# Substitutions in a nanobody against yeast YOR238W

The target is the uncharacterized protein YOR238W from Saccharomyces cerevisiae.

Target sequence: MDEKVELILVPCHSIWKSSSHPSDNSVNLGQLPEYWHLAPFQYEGNDHLAFIKHGLTAIKLLLQRFDTATVIFSGSQTKKEAGAISEAQSYYFLFEKLIRYVMSNDNIDVPNFDNELRLLLKEVKNLLSSQNVNVDELFYGGSITTEEFSLDSFDNLIYSIYRFEEVNKKFPQKITIIGFAFKMPRFISCHAKAIDYPQSNITYIGIDPKPANYNQTQLSKYYDDLVQMEDKNALSLFSSDWYATKDRLLTKKRSRNPFNRTAPYAQNIFCKENGKRIEGIEDDEEYFETKIKCKMPWSSPRQ

Starting nanobody, numbered sequentially along the chain: QLQLVESGGGLVQAGGSLRLSCTASGSDYAMGWFRQGPGKEREFVASISWSGGQTYYADSVKGRFTISRDNAKNTLYLQMNSLKSEDTAVYYCAAGEWYSDLSYDYWGKGTRVTVSS

Co-folded model of the target and the binder:
């Protein structure tokens, strides 16, 4: 058994509708917004194409690092209308379908993929072919799996670390996160620091949404609004509530759990023995200094 | 909890106009309209940013429908012009925190629009 040391983490953002198809009998590969359970804000930026870019980038990296990395799609059962399927499981299904599609077809020019996504798909196909990849081994052999209990970005990081340990019997020595570029500060400057994960051992690869047919002025405003809303709705909140145990962040977390899922990771310090999350941490800096700093399995040793 | 209440649905002849309203209990949300026609899945119609500065439309309604919001009244509007029989549906107001974590939507109960020939 290979020694897995790297977690490649893909935070998920929606649920792919595997049963949806157009009336023209084309193949659903997630390329249209109606193939997803999208929130109102996810249409303008063609966020669904970014979701596919995130997962394909993760698979590309895995193909380059197959013996040492595990890909984890992370996201819970967050949509009542989708039923008991998690964001993570829907990504797993989509990317298996997409990879089998490119291995079975010479022409992989998928309608409605943008140019960046078409290039990325071609790169992944070339790697699959040149390495003679066994797709069953790729998806069923333990190199790609899911984390299905996360309710926010803090959970995406901490639960995926414990899921990695559950699968590989050790904690990751290196983490690569693949997500929206505008979210990088919350992952690197808030979440990783809050759990004492070494900064030199974590990397963020960012791919933002891309509105179609915007001129330069419209694009500039769109990305400025992304950054402003990220600060308002997430980054500034996590800066004063490091573990999402209070007030607005806790309320948001609870609202994303319509199926009452409880994470099963036995060593997770942020869960009580009854499986419930720790809530109401009043002094985050004191909690960090007394419970976290230099005490996590992944903490750097004192020199 | 965010509450969303739709109004303004009704019966209208093809080529006519209607204006839908959705009153929200808060204003820090990206908001949108969805619809579900007879025997069809719910589909996206239009969305607008919390500031009202950016809008997006489904191709089937582009040029005919206009989404807008009045943040002082916490109200979302959909002006529907040049209505077609295909626009017959229950119209739902939806909201989500713009670019929050793991998206979760709030939904109204819907308002019925029937377009007669």
């Amino acid at each position: 058994m290979d020694e897995k040391v790297e977690l490649i983490l893909v935070p998920c953002h929606s649920i792919w509708k595997s049963s949806s198809h157009p009336s023209d009998n084309s193949v659903n590969l997630g390329q249209l917004p109606e193939y997803w359970h999208l929130a109102p804000f996810q249409y303008e930026g063609n966020d669904h194409l970014a979701f596919i870019k995130h997962g394909l980038t993760a698979i590309k990296l895995l193909l380059q690092r197959f013996d040492t990395a595990t890909v984890i799609f992370s996201g819970s059962q967050t949509k009542k209308e989708a039923g008991a399927i998690s964001e993570a499981q829907s990504y797993y299904f989509l990317f298996e379908k997409l990879i089998r599609y490119v291995m079975s077809n010479d022409n992989i020019d998928v309608p409605n993929f943008d140019n960046e996504l078409r290039l990325l798909l071609k790169e992944v196909k070339n790697l699959l072919s040149s390495q003679n990849v066994n797709v069953d081994e790729l998806f069923y052999g333990g190199s790609i799996t899911t984390e299905e209990f996360s309710l926010d970005s803090f959970d995406n990081l901490i639960y995926s670390i414990y899921r990695f340990e559950e699968v590989n019997k050790k904690f990751p020595q290196k983490i690569t996160i693949i997500g929206f570029a505008f979210k990088m500060p919350r992952f690197i400057s808030c979440h990783a620091k809050a759990i004492d994960y070494p900064q030199s051992n974590i990397t963020y690869i960012g791919i933002d949404p891309k509105p179609a047919n915007y001129n330069q002025t419209q694009l500039s405003k769109y990305y400025d609004d992304l950054v402003q809303m990220e600060d308002k709705n997430a980054l500034s909140l996590f800066s004063s509530d490091w573990y999402a145990t209070k007030d607005r962040l806790l309320t948001k977390k609870r609202s994303r759990n319509p199926f009452n899922r409880t994470a099963p990771y036995a060593q997770n310090i942020f869960c009580k023995e009854n499986g419930k999350r720790i809530e109401g941490i009043e002094d985050d800096e004191e909690y960090f200094e007394t419970k976290i700093k230099c005490k996590m399995p992944w903490s750097s040793p004192r020199q | 909890q965010l509450q969303l209440v739709e109004s303004g649905g009704g019966l209208v002849q093809a080529g006519g106009s209607l204006r839908l309203s959705c009153t929200a209990s808060g204003s820090d949300y990206a908001m949108g309209w969805f619809r579900q026609g007879p025997g069809k899945e719910r589909e996206f119609v239009a969305s607008i940013s919390w500031s009202g500065g950016q809008t997006y439309y489904a191709d089937s309604v582009k040029g005919r429908f206009t989404i807008s919001r009045d943040n002082a009244k916490n109200t979302l509007y959909l002006q529907m012009n040049s209505l077609k029989s295909e626009d017959t549906a229950v119209y739902y107001c939806a909201a989500g925190e713009w670019y929050s974590d793991l998206s979760y939507d709030y939904w109204g109960k819907g308002t019925r629009v029937t377009v007669s020939s």

All structures and binding changes here are computed predictions, not measurements.

## Mutant 1

Q: Should Q54S/E97Q be avoided in the starting nanobody, our first parent?

A: Yes, predicted binding drops sharply. In the parent, Gln54 rests against target Glu44, and Glu97 forms salt bridges with target Arg248 and Lys252. The mutant cannot be placed reliably on the target, so its contacts are unknown. Losing the charge at 97 is a plausible cause, but neither substitution is isolated. The parent stays.

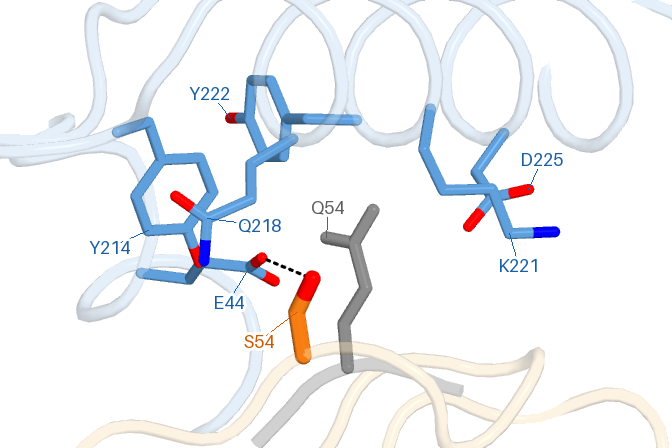
Q54S near target Glu44 and Asp225, with the old side chain gray, the new one orange and target residues blue. These views use one predicted model apiece and draw its polar contacts as dashes; the description keeps to bonds found in a majority of the models.

## Mutant 2

Q: S103D: keep or toss, binding-wise?

A: Either; predicted binding is about the same, so the parent stays. Ser103 only grazes the target, whereas Asp103 lies against target Ala39 and Phe41, hydrogen-bonds to Gln42 and makes a backbone hydrogen bond with Arg256. Contacts also shift elsewhere: binder Tyr99 loses its hydrogen bond to target Tyr222, for example. Gains and losses may cancel.

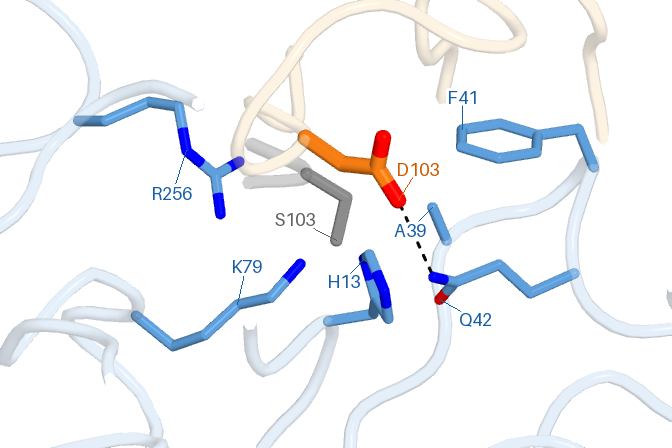
S103D among target Ala39, Phe41, Gln42 and Arg256.

## Mutant 3

Q: Judge Q54S/Y106H: does binding to the target drop?

A: No, it is predicted to hold steady, and the parent is retained. The short Ser54 hardly reaches target Glu44, where glutamine rested, and His106 loses the tyrosine's faint contact with target Ser255. Neither original contact seems to contribute much.

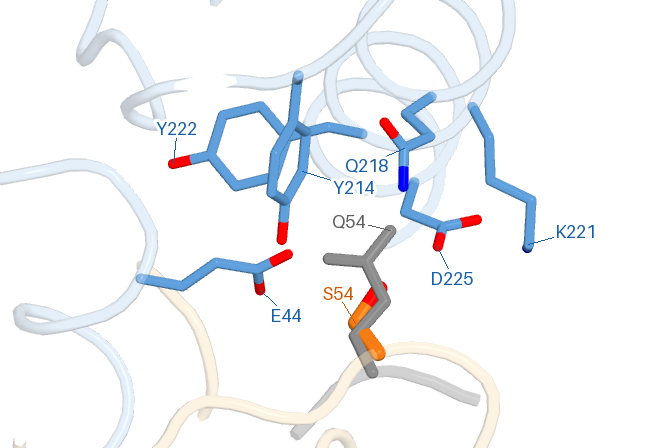
Q54S beside target Glu44, Tyr222 and Asp225.

## Mutant 4

Q: We need a binder at least as good as the parent. Does Q54R clear that bar?

A: Yes, and its predicted binding surpasses it. Gln54 simply lay against target Glu44. Arg54 reaches along target Tyr222 and forms salt bridges with both Glu44 and Asp225. A long, positively charged side chain apparently suits the space between these two acids. This mutant becomes the parent.

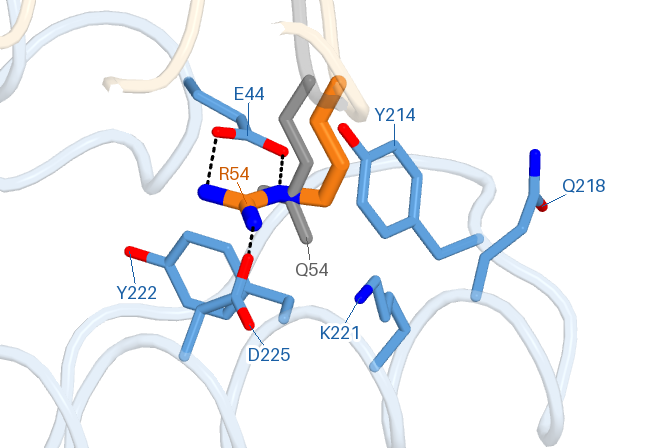
Q54R with target Glu44, Tyr222 and Asp225.

## Mutant 5

Q: Should R54S/Y56W be avoided?

A: Yes, modelled binding drops, and the parent stands. Ser54 hydrogen-bonds to target Glu44 and Tyr214 but gives up arginine's salt bridges. Trp56 keeps the tyrosine's contact with target Tyr43 and loses the one with Glu44. The missing charge is a likely cause, though the larger ring may share the blame.

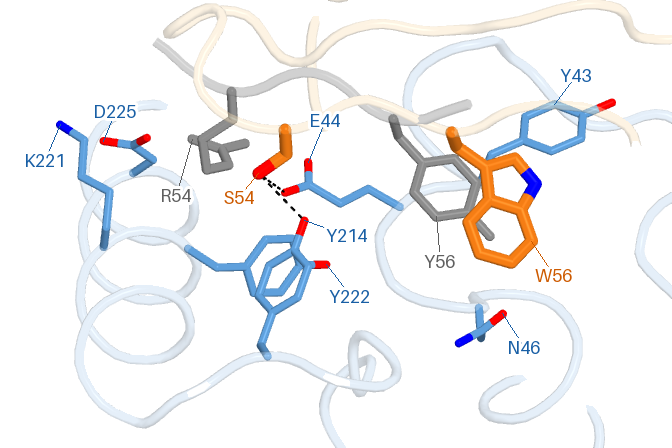
R54S/Y56W near target Tyr43, Glu44, Tyr214 and Asp225.

## Mutant 6

Q: R54S/G96T: keep or toss?

A: Toss; predicted binding worsens. Thr96 settles against target Ala39 and Phe41, where glycine had no lasting contact. Ser54, however, only brushes target Glu44 and no longer reaches Tyr222 or Asp225. Whatever the new packing offers, it seems too little to replace arginine's interactions.

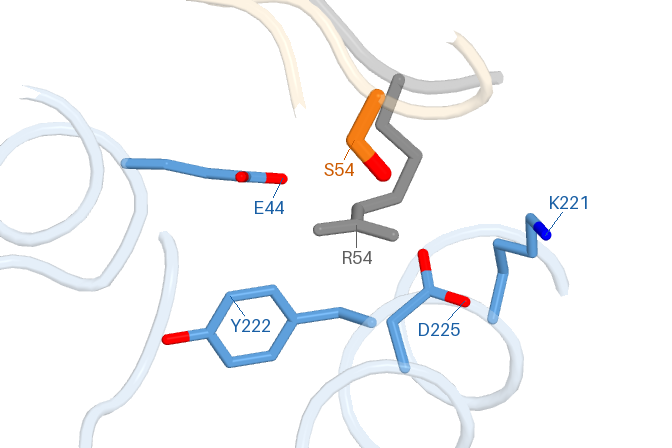
R54S beside target Glu44, Tyr222 and Asp225.

## Mutant 7

Q: Judge R54S/L102M: does binding drop?

A: Yes, it drops in the prediction, so we keep the parent. The salt bridges from binder position 54 disappear again. Leu102 lay against target Asp152 and Arg256, with a backbone hydrogen bond to the latter; Met102 touches target Thr78, Ser255 and Arg256 without that bond. Methionine's own effect cannot be separated from the loss of arginine.

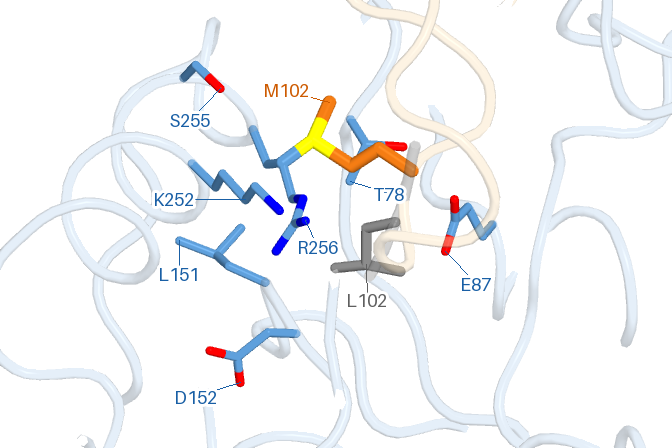
L102M among target Thr78, Asp152, Ser255 and Arg256.

## Mutant 8

Q: Does R54S/S100A bind at least as well as the parent?

A: No, its computed binding falls short, and the pair is set aside. Ser54 offers a hydrogen bond to target Glu44 in place of the salt bridges. Ala100 lacks the hydroxyl of Ser100 and loses the hydrogen bond to target Lys252. Either could matter, but R54S is the thread shared with the preceding losses.

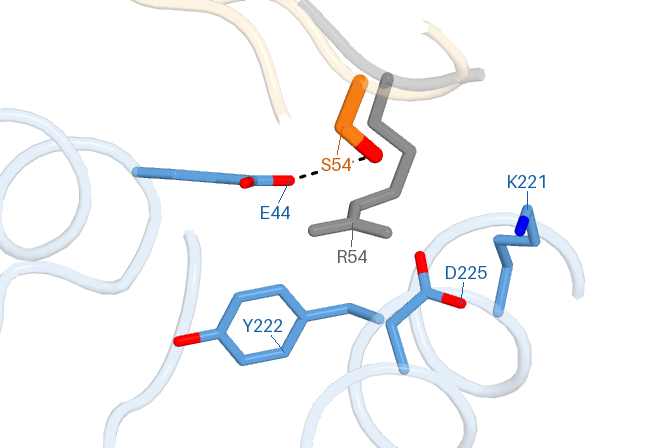
R54S with target Glu44, Lys221 and Asp225.

## Mutant 9

Q: Should R54S/A95R be avoided?

A: Yes, predicted binding falls steeply, and the parent stays. Ser54 again trades salt bridges for a hydrogen bond to target Glu44. Ala95 grazed target Pro40, while Arg95 finds no stable partner on the target. These contacts do not explain the size of the fall; perhaps a bulky charge at 95 disturbs the nanobody's own packing.

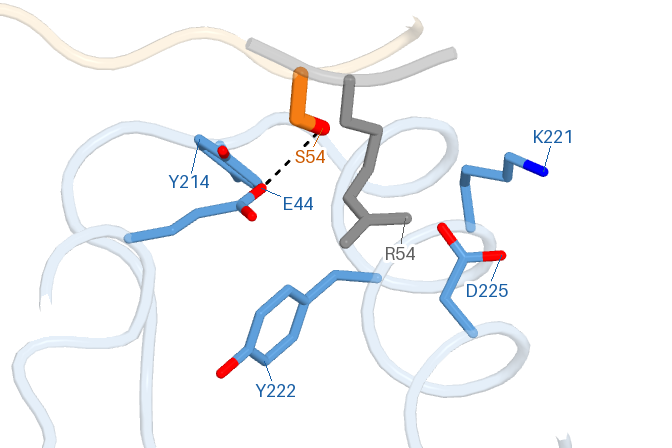
R54S near target Glu44, Tyr214 and Asp225.

## Mutant 10

Q: S47Y/G53E/L102T: keep or toss, binding-wise?

A: Keep; predicted binding improves slightly. Ser47 touched only target Pro40, while Tyr47 spreads across Pro40, Phe41 and Glu44 and hydrogen-bonds to that glutamate. Glu53 adds a salt bridge to target Lys221, where glycine made no steady contact. Thr102 gives up leucine's contacts with target Asp152 and Arg256 and scarcely meets the surface. The ring's wider coverage is an appealing explanation, but no substitution can be credited alone. All three enter the new parent.

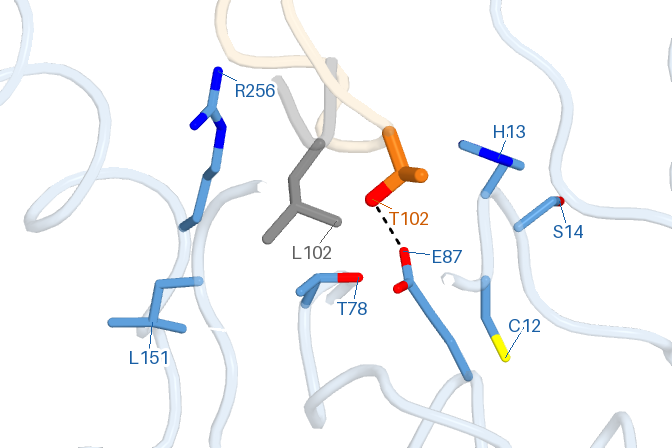
L102T near target Cys12, Thr78, Glu87 and Arg256.

## Mutant 11

Q: Judge E53G/R54S/T102L: does binding drop?

A: Yes, modelled binding drops a long way, and the parent is retained. Gly53 loses the salt bridge to target Lys221, and Ser54 keeps only a hydrogen bond to target Glu44. Leu102 replaces threonine's faint contacts with nothing lasting. Stripping neighboring charges from the same binder loop plausibly loosens its hold on this charged patch.

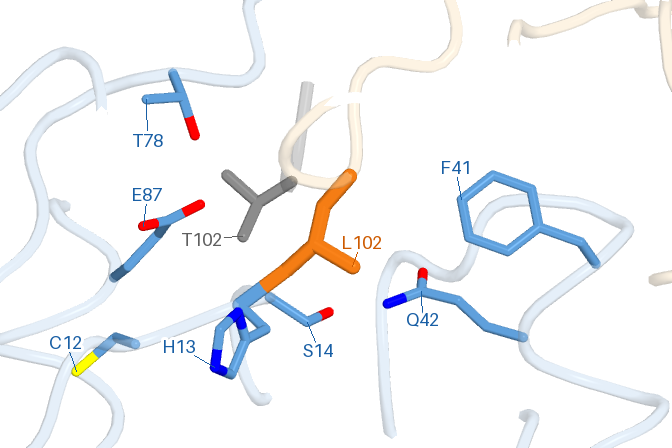
T102L with target Cys12, Thr78 and Glu87.

## Mutant 12

Q: We need to match the parent or beat it. Does G26E/E53D/S103D clear that bar?

A: Yes, it roughly matches in predicted binding, though it does not replace the parent. Binder position 26 has no steady target contact either way. Asp53 preserves the salt bridge to target Lys221 but sits near the like charge of Asp225. Asp103, unlike the loosely placed serine, bonds to the backbone of target Ala39 and pairs with Lys79. Repulsion may offset the gains, or the added contacts may be worth little.

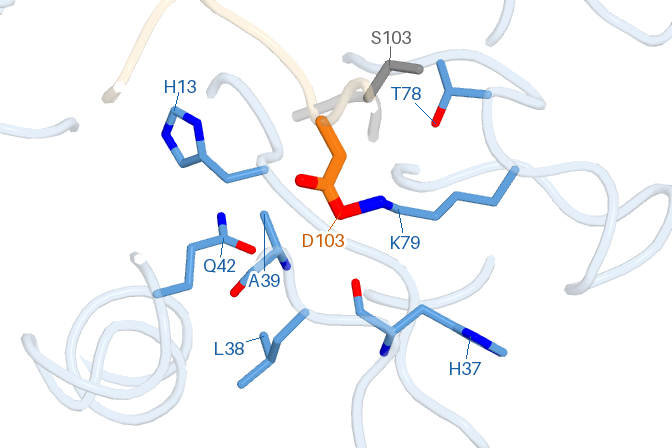
S103D beside target Ala39, Thr78 and Lys79.

## Mutant 13

Q: Should S100A be avoided?

A: No, it gives predicted binding a slight boost, and this mutant becomes the parent. Ser100 was hydrogen-bonded to target Arg256; Ala100 only skims that residue and neighbors such as Arg186 and Lys252. The contacts do not explain the gain, though the hydroxyl may not have repaid the cost of shedding water. This points to R54S as the problem in mutant 8, albeit on a different parent.

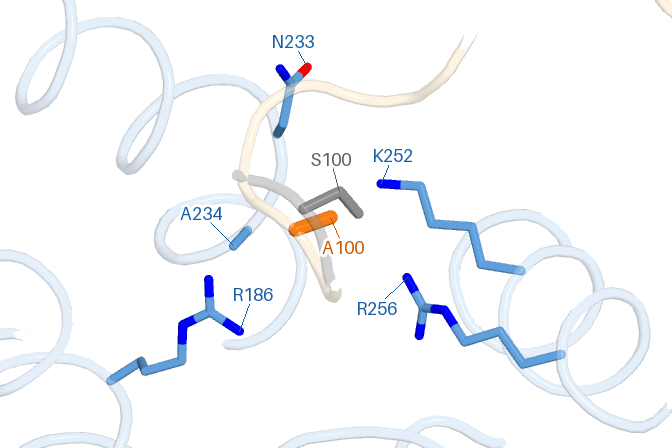
S100A among target Arg186, Lys252 and Arg256.

## Mutant 14

Q: W98P/S103D: keep or toss?

A: Either; expected binding is essentially unaffected, and the parent stays. Pro98 loses tryptophan's contact with target Leu226 but still meets Phe41 and Met229 and keeps the backbone hydrogen bond to Asn233. Asp103 goes beyond serine's light touch, bonding to target Gln42 and, through a backbone contact, Lys79. The large ring may be dispensable, or the aspartate may compensate for it.

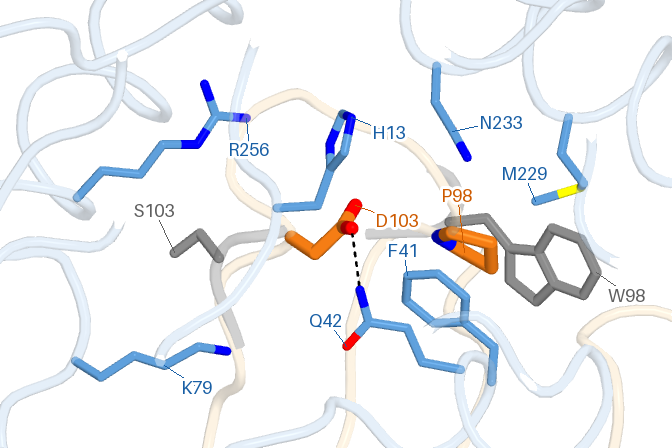
W98P/S103D with target Phe41, Gln42, Lys79, Met229 and Asn233.

## Mutant 15

Q: Judge E53D/Y104M: does binding drop?

A: No, computed binding holds steady, and neither substitution is carried forward. In this parent Glu53 hardly reaches target Lys221; Asp53 forms the salt bridge but again approaches target Asp225. Met104 rests on target Lys252 and Ser255, where tyrosine had no stable contact. Meanwhile binder Arg54 slips off target Tyr222, and binder Tyr56 off target Glu44, so the exchange may be even.

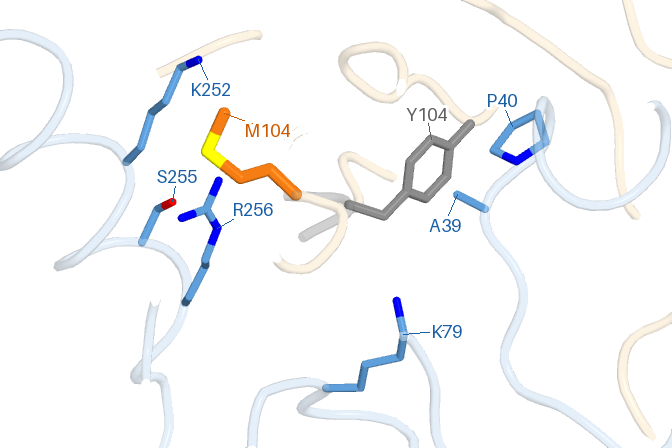
Y104M near target Lys252, Ser255 and Arg256.

## What this target wants

The best design is mutant 13, which carries S47Y/G53E/Q54R/S100A/L102T. It is predicted to bind far better than the starting nanobody, with moderate confidence in the modelled interface.

Final sequence: QLQLVESGGGLVQAGGSLRLSCTASGSDYAMGWFRQGPGKEREFVAYISWSGERTYYADSVKGRFTISRDNAKNTLYLQMNSLKSEDTAVYYCAAGEWYADTSYDYWGKGTRVTVSS

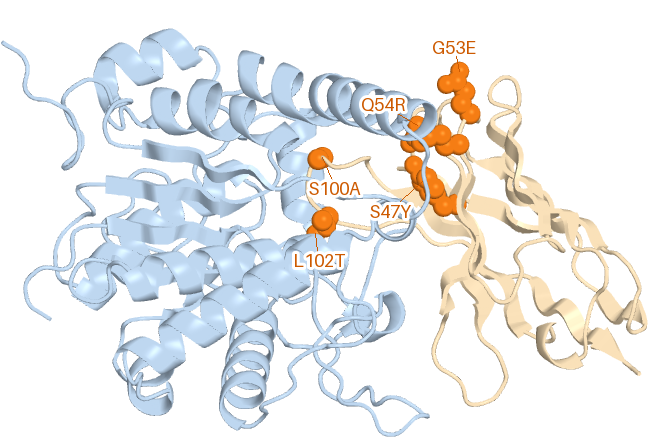
The final complex, with the target pale blue, the binder pale orange and side chains that differ from the start as orange spheres.

The predictions most clearly favor a long, positive side chain at binder position 54, where arginine bridges target Glu44 and Asp225. They slightly favor alanine over serine at 100, and Tyr47, Glu53 and Thr102 as a group.

Aromatic residues supply much of the modelled packing. Binder Phe34, Phe44, Tyr47 and Tyr56 cover the target patch formed by Pro40, Phe41, Tyr43 and Glu44. Binder Trp98 and Tyr99 meet target Phe41 and Leu226, and binder Trp50 meets target Met229, although proline is tolerated at 98 alongside S103D.

Complementary charges surround this packing. Binder Asp28 pairs with target Lys232, Glu41 with target Lys17, Arg42 with target Glu81, Glu97 with target Lys252, and Asp101 with target Arg186 and Arg256. None of these is tested alone.

The predictions disfavor every combination that replaces Arg54 with serine. They also argue for caution about neutralizing Glu97 or placing arginine at 95, though each is seen only together with serine at 54. Extra contacts from Asp103 or Met104 bring no clear predicted gain, so the priority is to match the target's acidic pair with arginine while preserving the surrounding packing.